Designing an antibody against a peptidoglycan binding-like domain

The target is a peptidoglycan binding-like domain-containing protein from an unclassified Picosynechococcus, and the sequence used may be one domain of it.

Target sequence: MAPSTTLQYIEGDLMRGQSVRTLQARLNDFRLLDKPIQVDGVFGRETKLAVMSFQEKRGLKMDGIVGTETTKALSR

The starting binder, an antibody Fv: VH: QVQLVQSGAEVKKPGSSVKVSCKTSGGTFSDFWMNWVRQAPGQGPEWMGRVFLGNGVTNYAQKFQGRITITADKSTSTAYMELSSLTSEDTAIYYCARHDKDLLFLALAYWGQGTLVTVSS VL: QSVLTQPPSASGTPGQRVTISCSGSSSNIGLNFVNWYQHLPGTAPKLLMSSFNKRASGVPARFSGSKSGTSASLAISGLRSEDEADYYCASLDSSTGSLVFGGGTKLTVL

Backbone model:
Amino acid sequence: MAPSTTLQYIEGDLMRGQSVRTLQARLNDFRLLDKPIQVDGVFGRETKLAVMSFQEKRGLKMDGIVGTETTKALSR
Amino acid sequence: QVQLVQSGAEVKKPGSSVKVSCKTSGGTFSDFWMNWVRQAPGQGPEWMGRVFLGNGVTNYAQKFQGRITITADKSTSTAYMELSSLTSEDTAIYYCARHDKDLLFLALAYWGQGTLVTVSS
Amino acid sequence: QSVLTQPPSASGTPGQRVTISCSGSSSNIGLNFVNWYQHLPGTAPKLLMSSFNKRASGVPARFSGSKSGTSASLAISGLRSEDEADYYCASLDSSTGSLVFGGGTKLTVL
């Protein structure tokens, strides 16, 4: 069974890994903030804001959480 | 021309609720976030929440969680904001405001005329 | 108690250049765009600047904006009596998920 793909900001216990790095690179394709976010594989505040800006553009709940609907929208 | 037209002023007693409407005219309705912002006397604007007009998805400011409900009715091109458990601190002008398609990141290009809500005994 | 900090007032004489500052944090201005609003008494707020430096439609070129670090600035050159108004900055805050505003700056034209 595949593990959960939900990615989010967790204050005090930041999510890390290749799935976060892949997300960050993909978010930078959309130019969502003043500057590209750092692609460091660490789901920090900057990554949360980029997700929220993407969700705004796509009419998704602006919660900064990358669940099923946000993942699907990012693939387009 | 896009216009946002709000319902009229209201006088409310503490503990009651108010529901303010915001009708869009002169443009498309469903592809936008409608935001609600209030401004009390002598204070800066305060963001309350937003709704995506096409599907009803919402975000609320934490301060108002539990007593705010923001909705949209596509058939009438109207958004609503309801605030419950009113106190005198809720006396303010309430605005609906919307971004433009070419402006991103919550740039509020269109504003309603404002609705004064006065909460007094 | 505003999340973004602005001086409460500013003033100038016609023809002068005036700047209005807006100070935030790494979770808002430091990471995202800044918008500016002009608010004339008895009217709704009007979008003046988006993306910190992009003038809204119909806004004269004497209005300009800049951003550095966690701060932003609105500049008005060639000041006119019609510029007398309240000015508010705004941004998106990643820590709360909220649109946040400054407390406003009342600009007086002497």

The site centres on a helix running through target R45, K48, L49, M52, S53, E56, K57 and R58. It continues into the loop from G59 to M62 and takes in a neighbouring loop at L32 to D34.

Numbering is sequential along each chain. Binder residues are marked VH or VL, and unmarked residues belong to the target. Every structure and outcome here comes from computation, and none has been measured. Each step mutates the incumbent, the best design so far.

Q: What happens when the starting design takes VH W33V, VH R50Y, VH L106H and VL N32G together?

A: It becomes much less likely to bind, by the model, and has no reliable placement on the target. In the starting design, VH W33 in CDR-H1 hydrogen-bonds to the backbone of E56 and lies against E56, G59, L60 and M62. VH R50 meets M62, VH L106 holds E56 through its backbone and by packing, and VL N32 rests on L49. Valine has neither tryptophan's broad ring nor its side-chain donor, a plausible cost, but the four mutations cannot be separated.

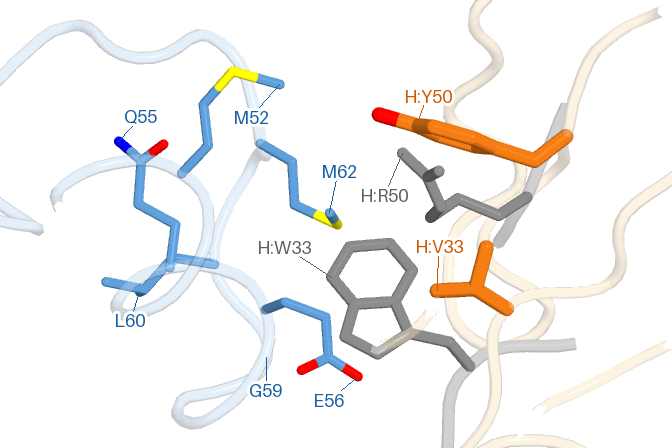
VH W33V and VH R50Y near target E56, G59, L60 and M62, with old side chains gray, new ones orange and target residues blue. Throughout, dashed lines are the polar contacts of just the one model drawn; the discussion ignores those that don't recur across predictions.

Q: How does VH F52I, in CDR-H2, fare?

A: By the model, binding is far less likely. Isoleucine still meets G59, as phenylalanine does, but the pose shifts. VH N55 loses its hydrogen bond to the G59 backbone and VH W33 leaves L60 and M62, and new contacts elsewhere do not compensate. A flat ring may suit the exposed backbone at a glycine better than a branched side chain does.

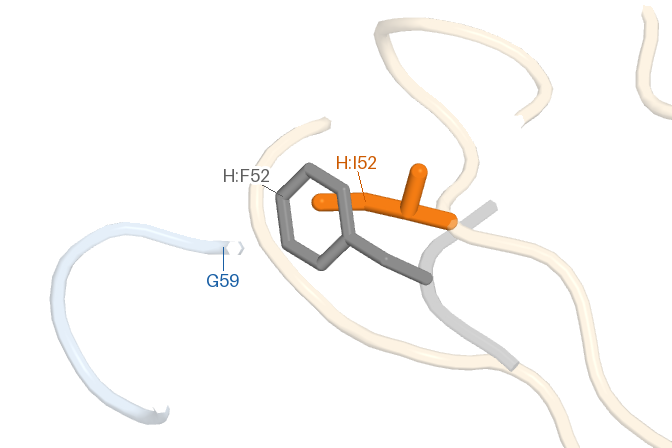
VH F52I beside target G59.

Q: What about VH V57E, VH D102S, VL S94D and VL G97K?

A: This variant is much less likely to bind, and the model cannot place it with confidence. In the incumbent, VH V57 lies against K61, VL S94 contacts K48 and L49, VL G97 grazes M52, and VH D102 has no lasting target contact. Every mutation alters a charge, and the result does not show which is responsible.

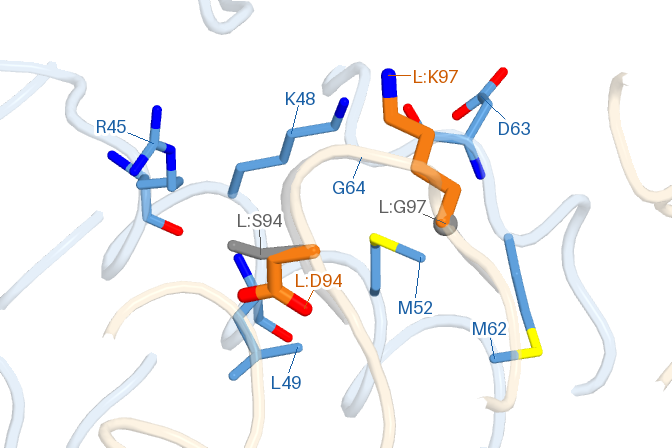
VL S94D and VL G97K laid onto the incumbent's pose, near target K48, L49, M52 and M62.

Q: What does VH F105S do in CDR-H3?

A: It makes binding far less likely, by the model, with no dependable pose. The phenylalanine sits against S53 while its backbone hydrogen-bonds to E56. Serine could offer the same backbone bond, so the large nonpolar ring is probably what seats this loop on the helix.

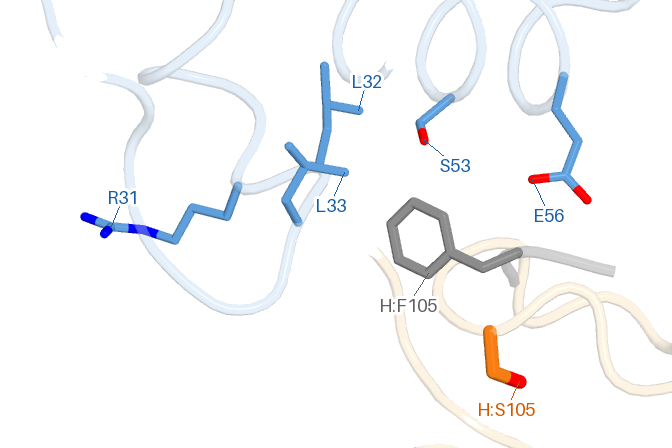
VH F105S overlaid on the incumbent's pose, with target L32, L33, S53 and E56.

Q: And VH H99N, at the base of CDR-H3?

A: The design is more likely to bind, by the model, and becomes the incumbent. Histidine has no stable target contact, whereas asparagine hydrogen-bonds to E56. Its compact amide may present a donor to the glutamate at a better angle. VH F52 also gains R58, and VH F105 and VL S94 gain M52, while some packing on K61, E46 and L49 is lost.

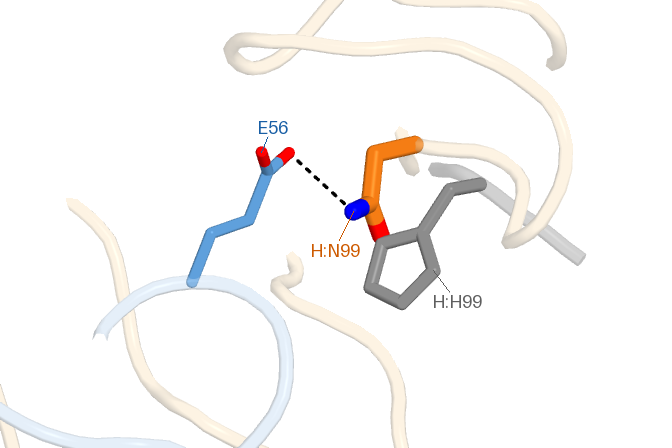
VH H99N beside target E56.

Q: What follows from VH N59V in CDR-H2?

A: The modelled likelihood of binding is about the same, so the incumbent stays. Asparagine only brushes K61 and M62. Valine settles against K61, perhaps along the lysine's nonpolar stem, and VH L104 picks up S53, but the extra packing brings no clear benefit.

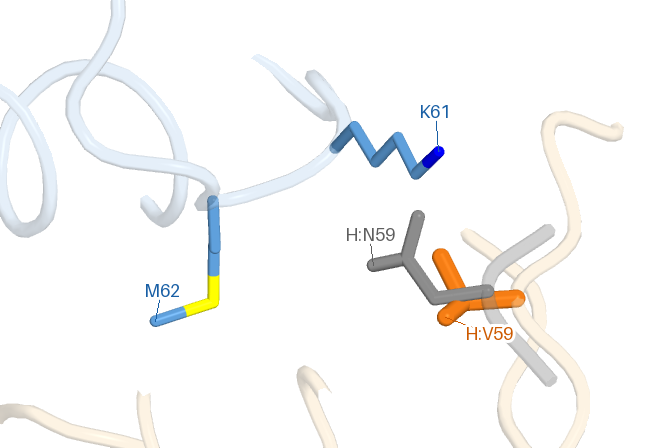
VH N59V with target K61 and M62.

Q: How does VH L104I, in CDR-H3, compare?

A: It is about as likely to bind, by the model, and is not kept. Leucine skims L32, S53, E56 and K57, and isoleucine does likewise while just reaching L33. The backbone of VL G30 also gains a hydrogen bond to R45. Such a loose fit probably cannot distinguish two nonpolar side chains of equal size.

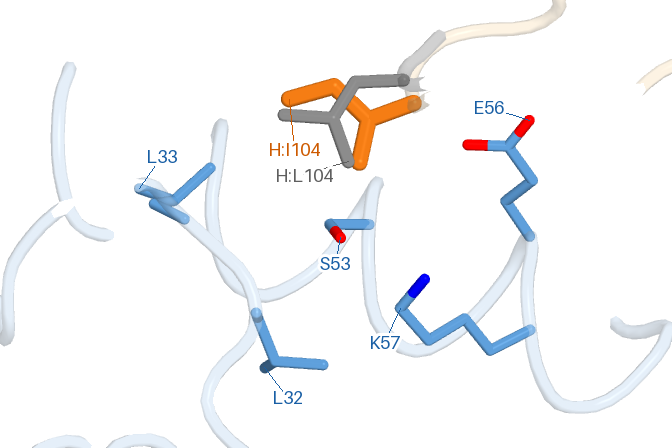
VH L104I among target L32, L33, S53, E56 and K57.

Q: What comes of reversing a CDR-H2 charge with VH R50D?

A: Binding becomes much less likely, by the model, and no trustworthy pose emerges. The arginine has only a glancing contact with M62, too little to explain the loss. It may support neighbouring binder side chains, or contribute useful positive charge on the face that meets E56.

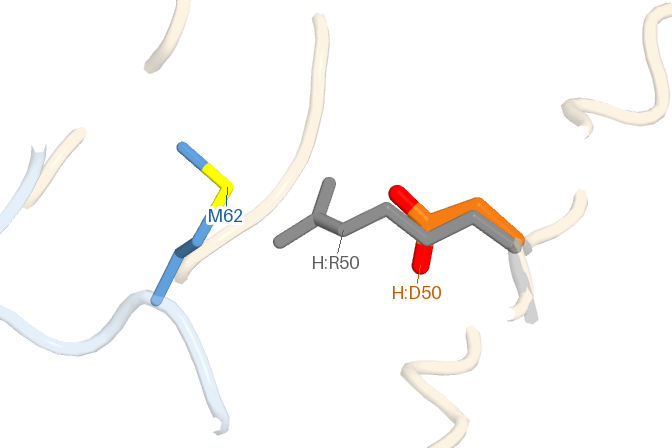
VH R50D laid onto the incumbent's pose, near target M62.

Q: What is the effect of VL S95R in CDR-L3?

A: The model finds binding neither more nor less likely, and the incumbent stands. Neither serine nor arginine keeps contact with the target, which suggests that the added bulk and charge sit in solvent.

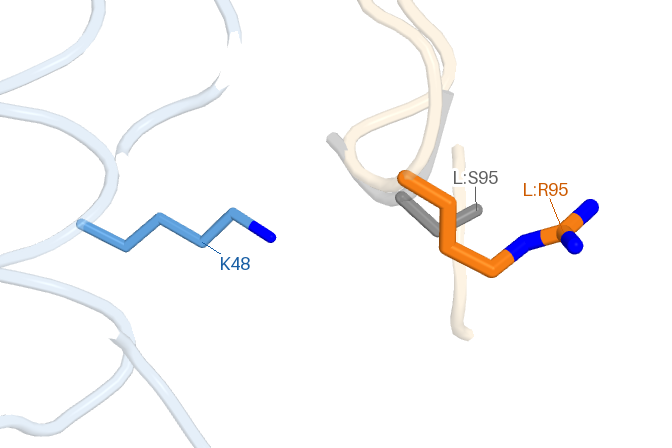
VL S95R with target K48.

Q: What about VH T58Y in CDR-H2?

A: By the model, this design is more likely to bind, and it takes over as the incumbent, with VH H99N retained. The contacts do not explain why, since neither threonine nor tyrosine steadily touches the target. An indirect effect on the shape of CDR-H2 is possible.

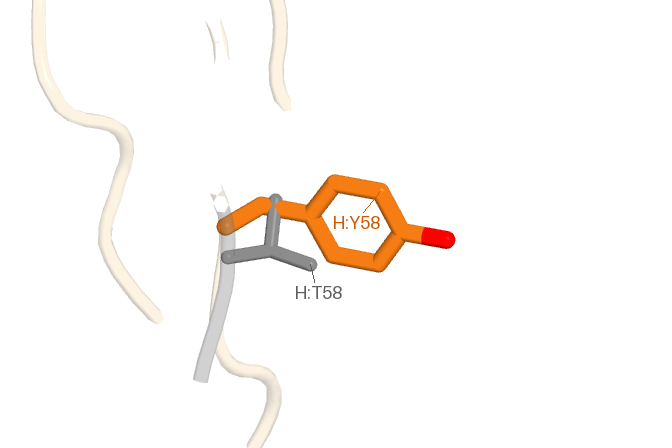
VH T58Y, with no target residue near enough to draw.

Q: How do VH N99I, VH L104Y, VH L106V and VL G30E fare together?

A: They leave the design far less likely to bind, by the model. Isoleucine at VH 99 cannot make asparagine's hydrogen bond to E56. Valine at VH 106 keeps the backbone bond to E56 but loses leucine's packing against E56 and M62. Tyrosine at VH 104 trades light contacts for a firmer one with K57, and VL 30 loses its faint touch on R45. A weaker hold around E56 is a reasonable guess, though no mutation is isolated.

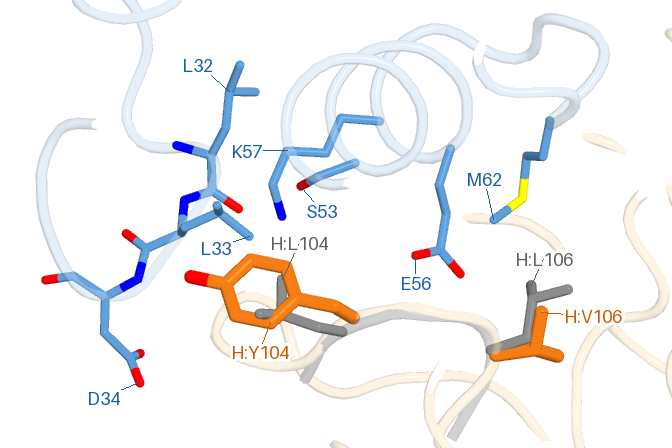
VH L104Y and VH L106V with target S53, E56, K57 and M62.

Q: What does a large aromatic do in VH R50W?

A: The variant is much less likely to bind, and the model finds no convincing placement. Arginine's slight contact with M62 again explains little. With both a small acid and a bulky ring faring badly, the position seems to need something arginine supplies, perhaps its charge or its long, flexible shape.

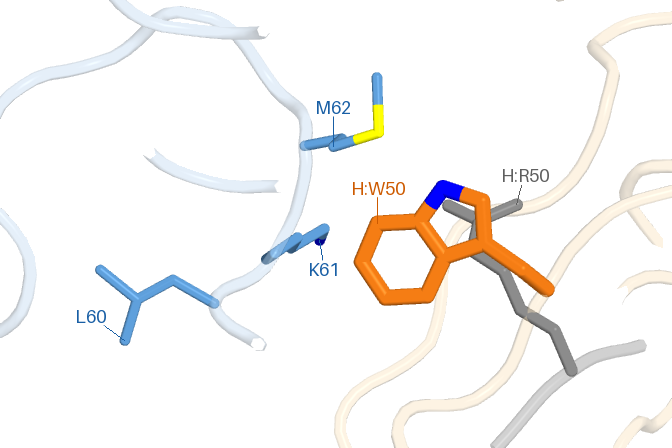
VH R50W overlaid on the incumbent's pose, near target L60, K61 and M62.

Q: What happens with VH N99T, VH D100E, VL N32F and VL S94D?

A: Binding is more likely, by the model, and all four enter the new incumbent. In CDR-L1, phenylalanine at VL 32 covers the nonpolar L49 and M52, which asparagine only grazes. In CDR-L3, aspartate at VL 94 exchanges serine's contact with M52 for a salt bridge to K48. VH 100, previously out of steady contact, now hydrogen-bonds to K57 through its backbone, as do VH K101 and VH L103.

These gains apparently outweigh the loss of the E56 hydrogen bond at VH 99, but the credit belongs to the set. VL S94D also appears in the unsuccessful third step, a reminder that a group's outcome is no verdict on each member.

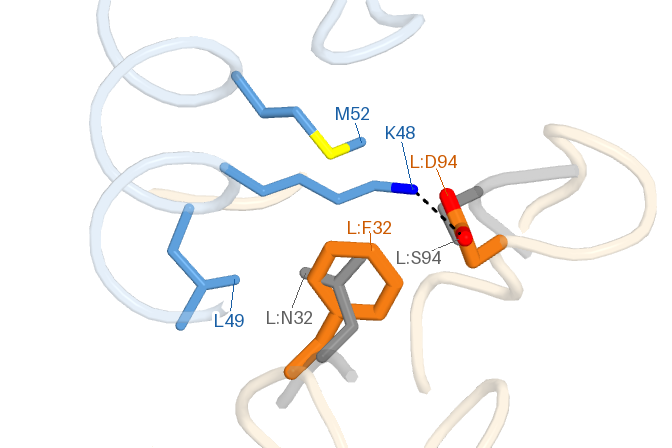
VL N32F and VL S94D with target K48, L49 and M52.

Q: How does the design respond to VH L103K in CDR-H3?

A: Its chance of binding is essentially unchanged, by the model, and leucine stays. Both residues hydrogen-bond to K57 through the backbone, which probably explains why such different side chains serve equally well.

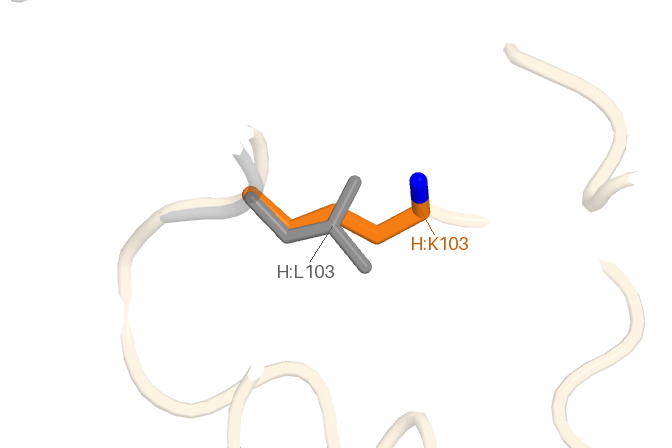
VH L103K, with no target residue within drawing range.

Q: And VH F52D, VH T99I, VH L103S and VL S26D together?

A: The model rates this variant far less likely to bind and gives it no reliable pose. In the incumbent, VH F52 lies on R58 and G59 and the VH L103 backbone bonds to K57, while VH T99 and VL S26 lightly touch E56 and R45 respectively. Losing the ring at VH 52 is a natural suspect, given VH F52I, but the other mutations may contribute.

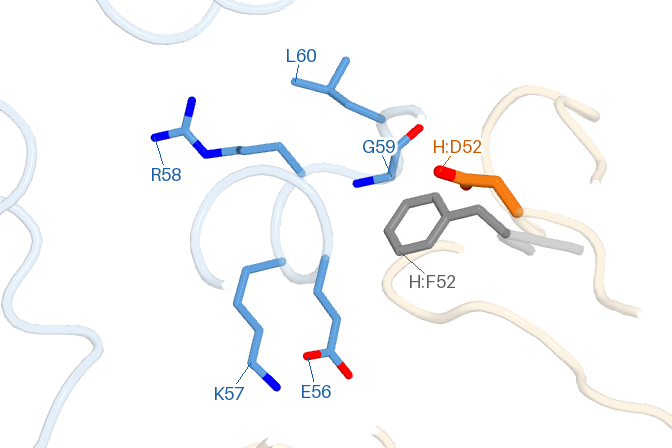
VH F52D laid onto the incumbent's pose, near target K57, R58 and G59.

Q: What does VH L106Y do in CDR-H3?

A: It makes the design much less likely to bind, by the model. Leucine rests against M62 and bonds to E56 through its backbone, whereas tyrosine does neither and merely brushes L49. VH E100 and VH L103 also lose their bonds to K57. New contacts from VH W33 and VH R50 to M62, and from VH T99 to E56, do not make up for this. The ring probably fits poorly and displaces the loop.

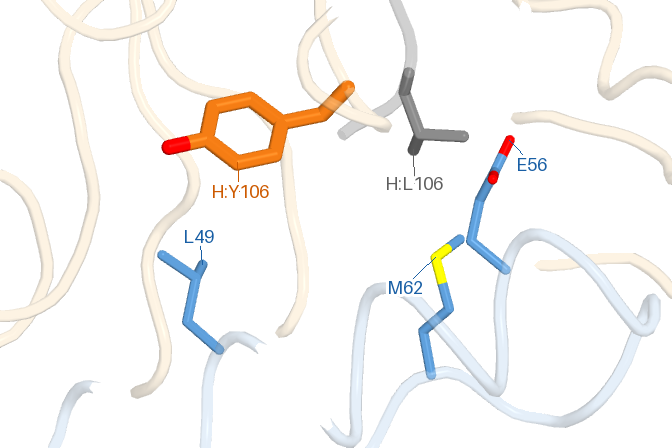
VH L106Y with target L49, E56 and M62.

Q: What results from VH E100N, VH F105E, VL L31G and VL F32N?

A: By the model, binding is far less likely. Glutamate at VH 105 retains the backbone bond to E56 but gives up the ring's contacts with L49, M52 and S53. VL 31 goes from lying against R45 and L49 to grazing R45, and VL 32 from covering L49 and M52 to grazing L49. VH 100 loses its bond to K57. Uncovering the helix's nonpolar face is a likely cause, consistent with VH F105S, though the mutations act together here.

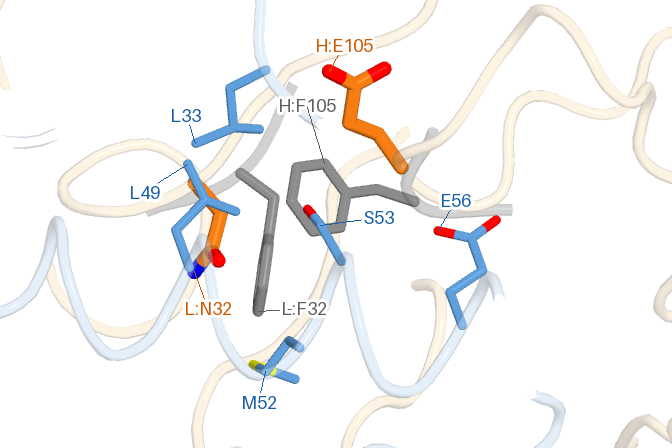
VH F105E and VL F32N with target L49, M52, S53 and E56.

Q: What happens when VH K101G removes a CDR-H3 side chain?

A: The design remains about as likely to bind, by the model, so the incumbent is kept. Glycine makes the same backbone hydrogen bond to K57 as lysine, although VH L104 loses its packing against S53. The lysine side chain appears to add little.

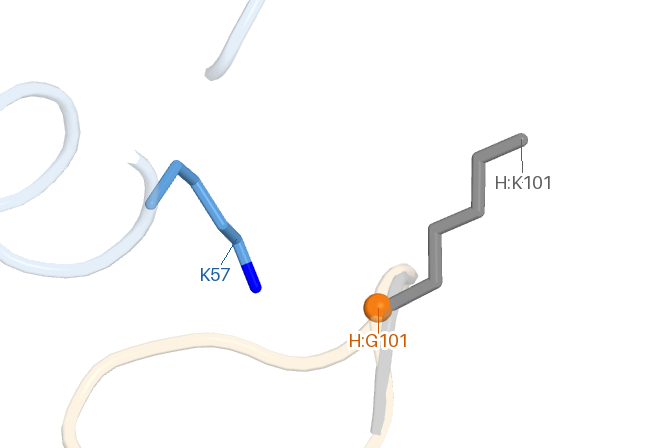
VH K101G beside target K57.

The best design overall comes from the thirteenth step and, by the model, is far more likely to bind than the start, with a confidently predicted interface. It carries VH T58Y, VH H99T (by way of asparagine), VH D100E, VL N32F and VL S94D.

Final design: VH: QVQLVQSGAEVKKPGSSVKVSCKTSGGTFSDFWMNWVRQAPGQGPEWMGRVFLGNGVYNYAQKFQGRITITADKSTSTAYMELSSLTSEDTAIYYCARTEKDLLFLALAYWGQGTLVTVSS VL: QSVLTQPPSASGTPGQRVTISCSGSSSNIGLFFVNWYQHLPGTAPKLLMSSFNKRASGVPARFSGSKSGTSASLAISGLRSEDEADYYCASLDDSTGSLVFGGGTKLTVL

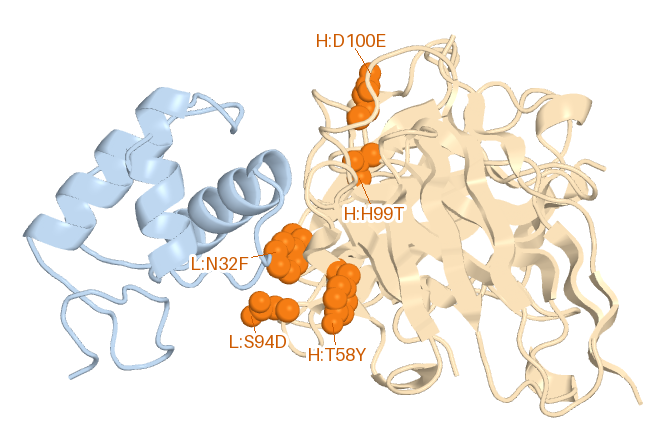
The whole final complex, with the target pale blue, the binder pale orange and side chains that differ from the start as orange spheres.

The predictions favor a binder that covers the helix face at L49, M52 and S53 with large nonpolar side chains: phenylalanine at VH 105, supported by VL F32 and VL L31. Where the helix ends, they favor flat aromatics, with VH W33 against E56 and G59 and VH F52 against R58 and G59. VH W33 and VH N55 also hydrogen-bond to the target backbone there. Among these positions, single mutations support VH F52 and VH F105 most directly.

The charged E56 and K57 are held largely by the CDR-H3 backbone, E56 by VH 105 and VH 106, and K57 by VH 100, VH 101 and VH 103. The side chains at VH 101 and VH 103 seem free to vary, whereas VH 106 favors leucine, which fits against M62. Small polar residues at VH 99 accompany the better designs. At the rim, VL D94 pairs with K48 and VL K54 with D34, though neither salt bridge is tested alone. Tyrosine is favored at VH 58 for reasons the contacts do not reveal.

The predictions argue against removing the rings at VH 52 or VH 105, putting tyrosine at VH 106, or replacing VH R50, however slight its contact with the target looks.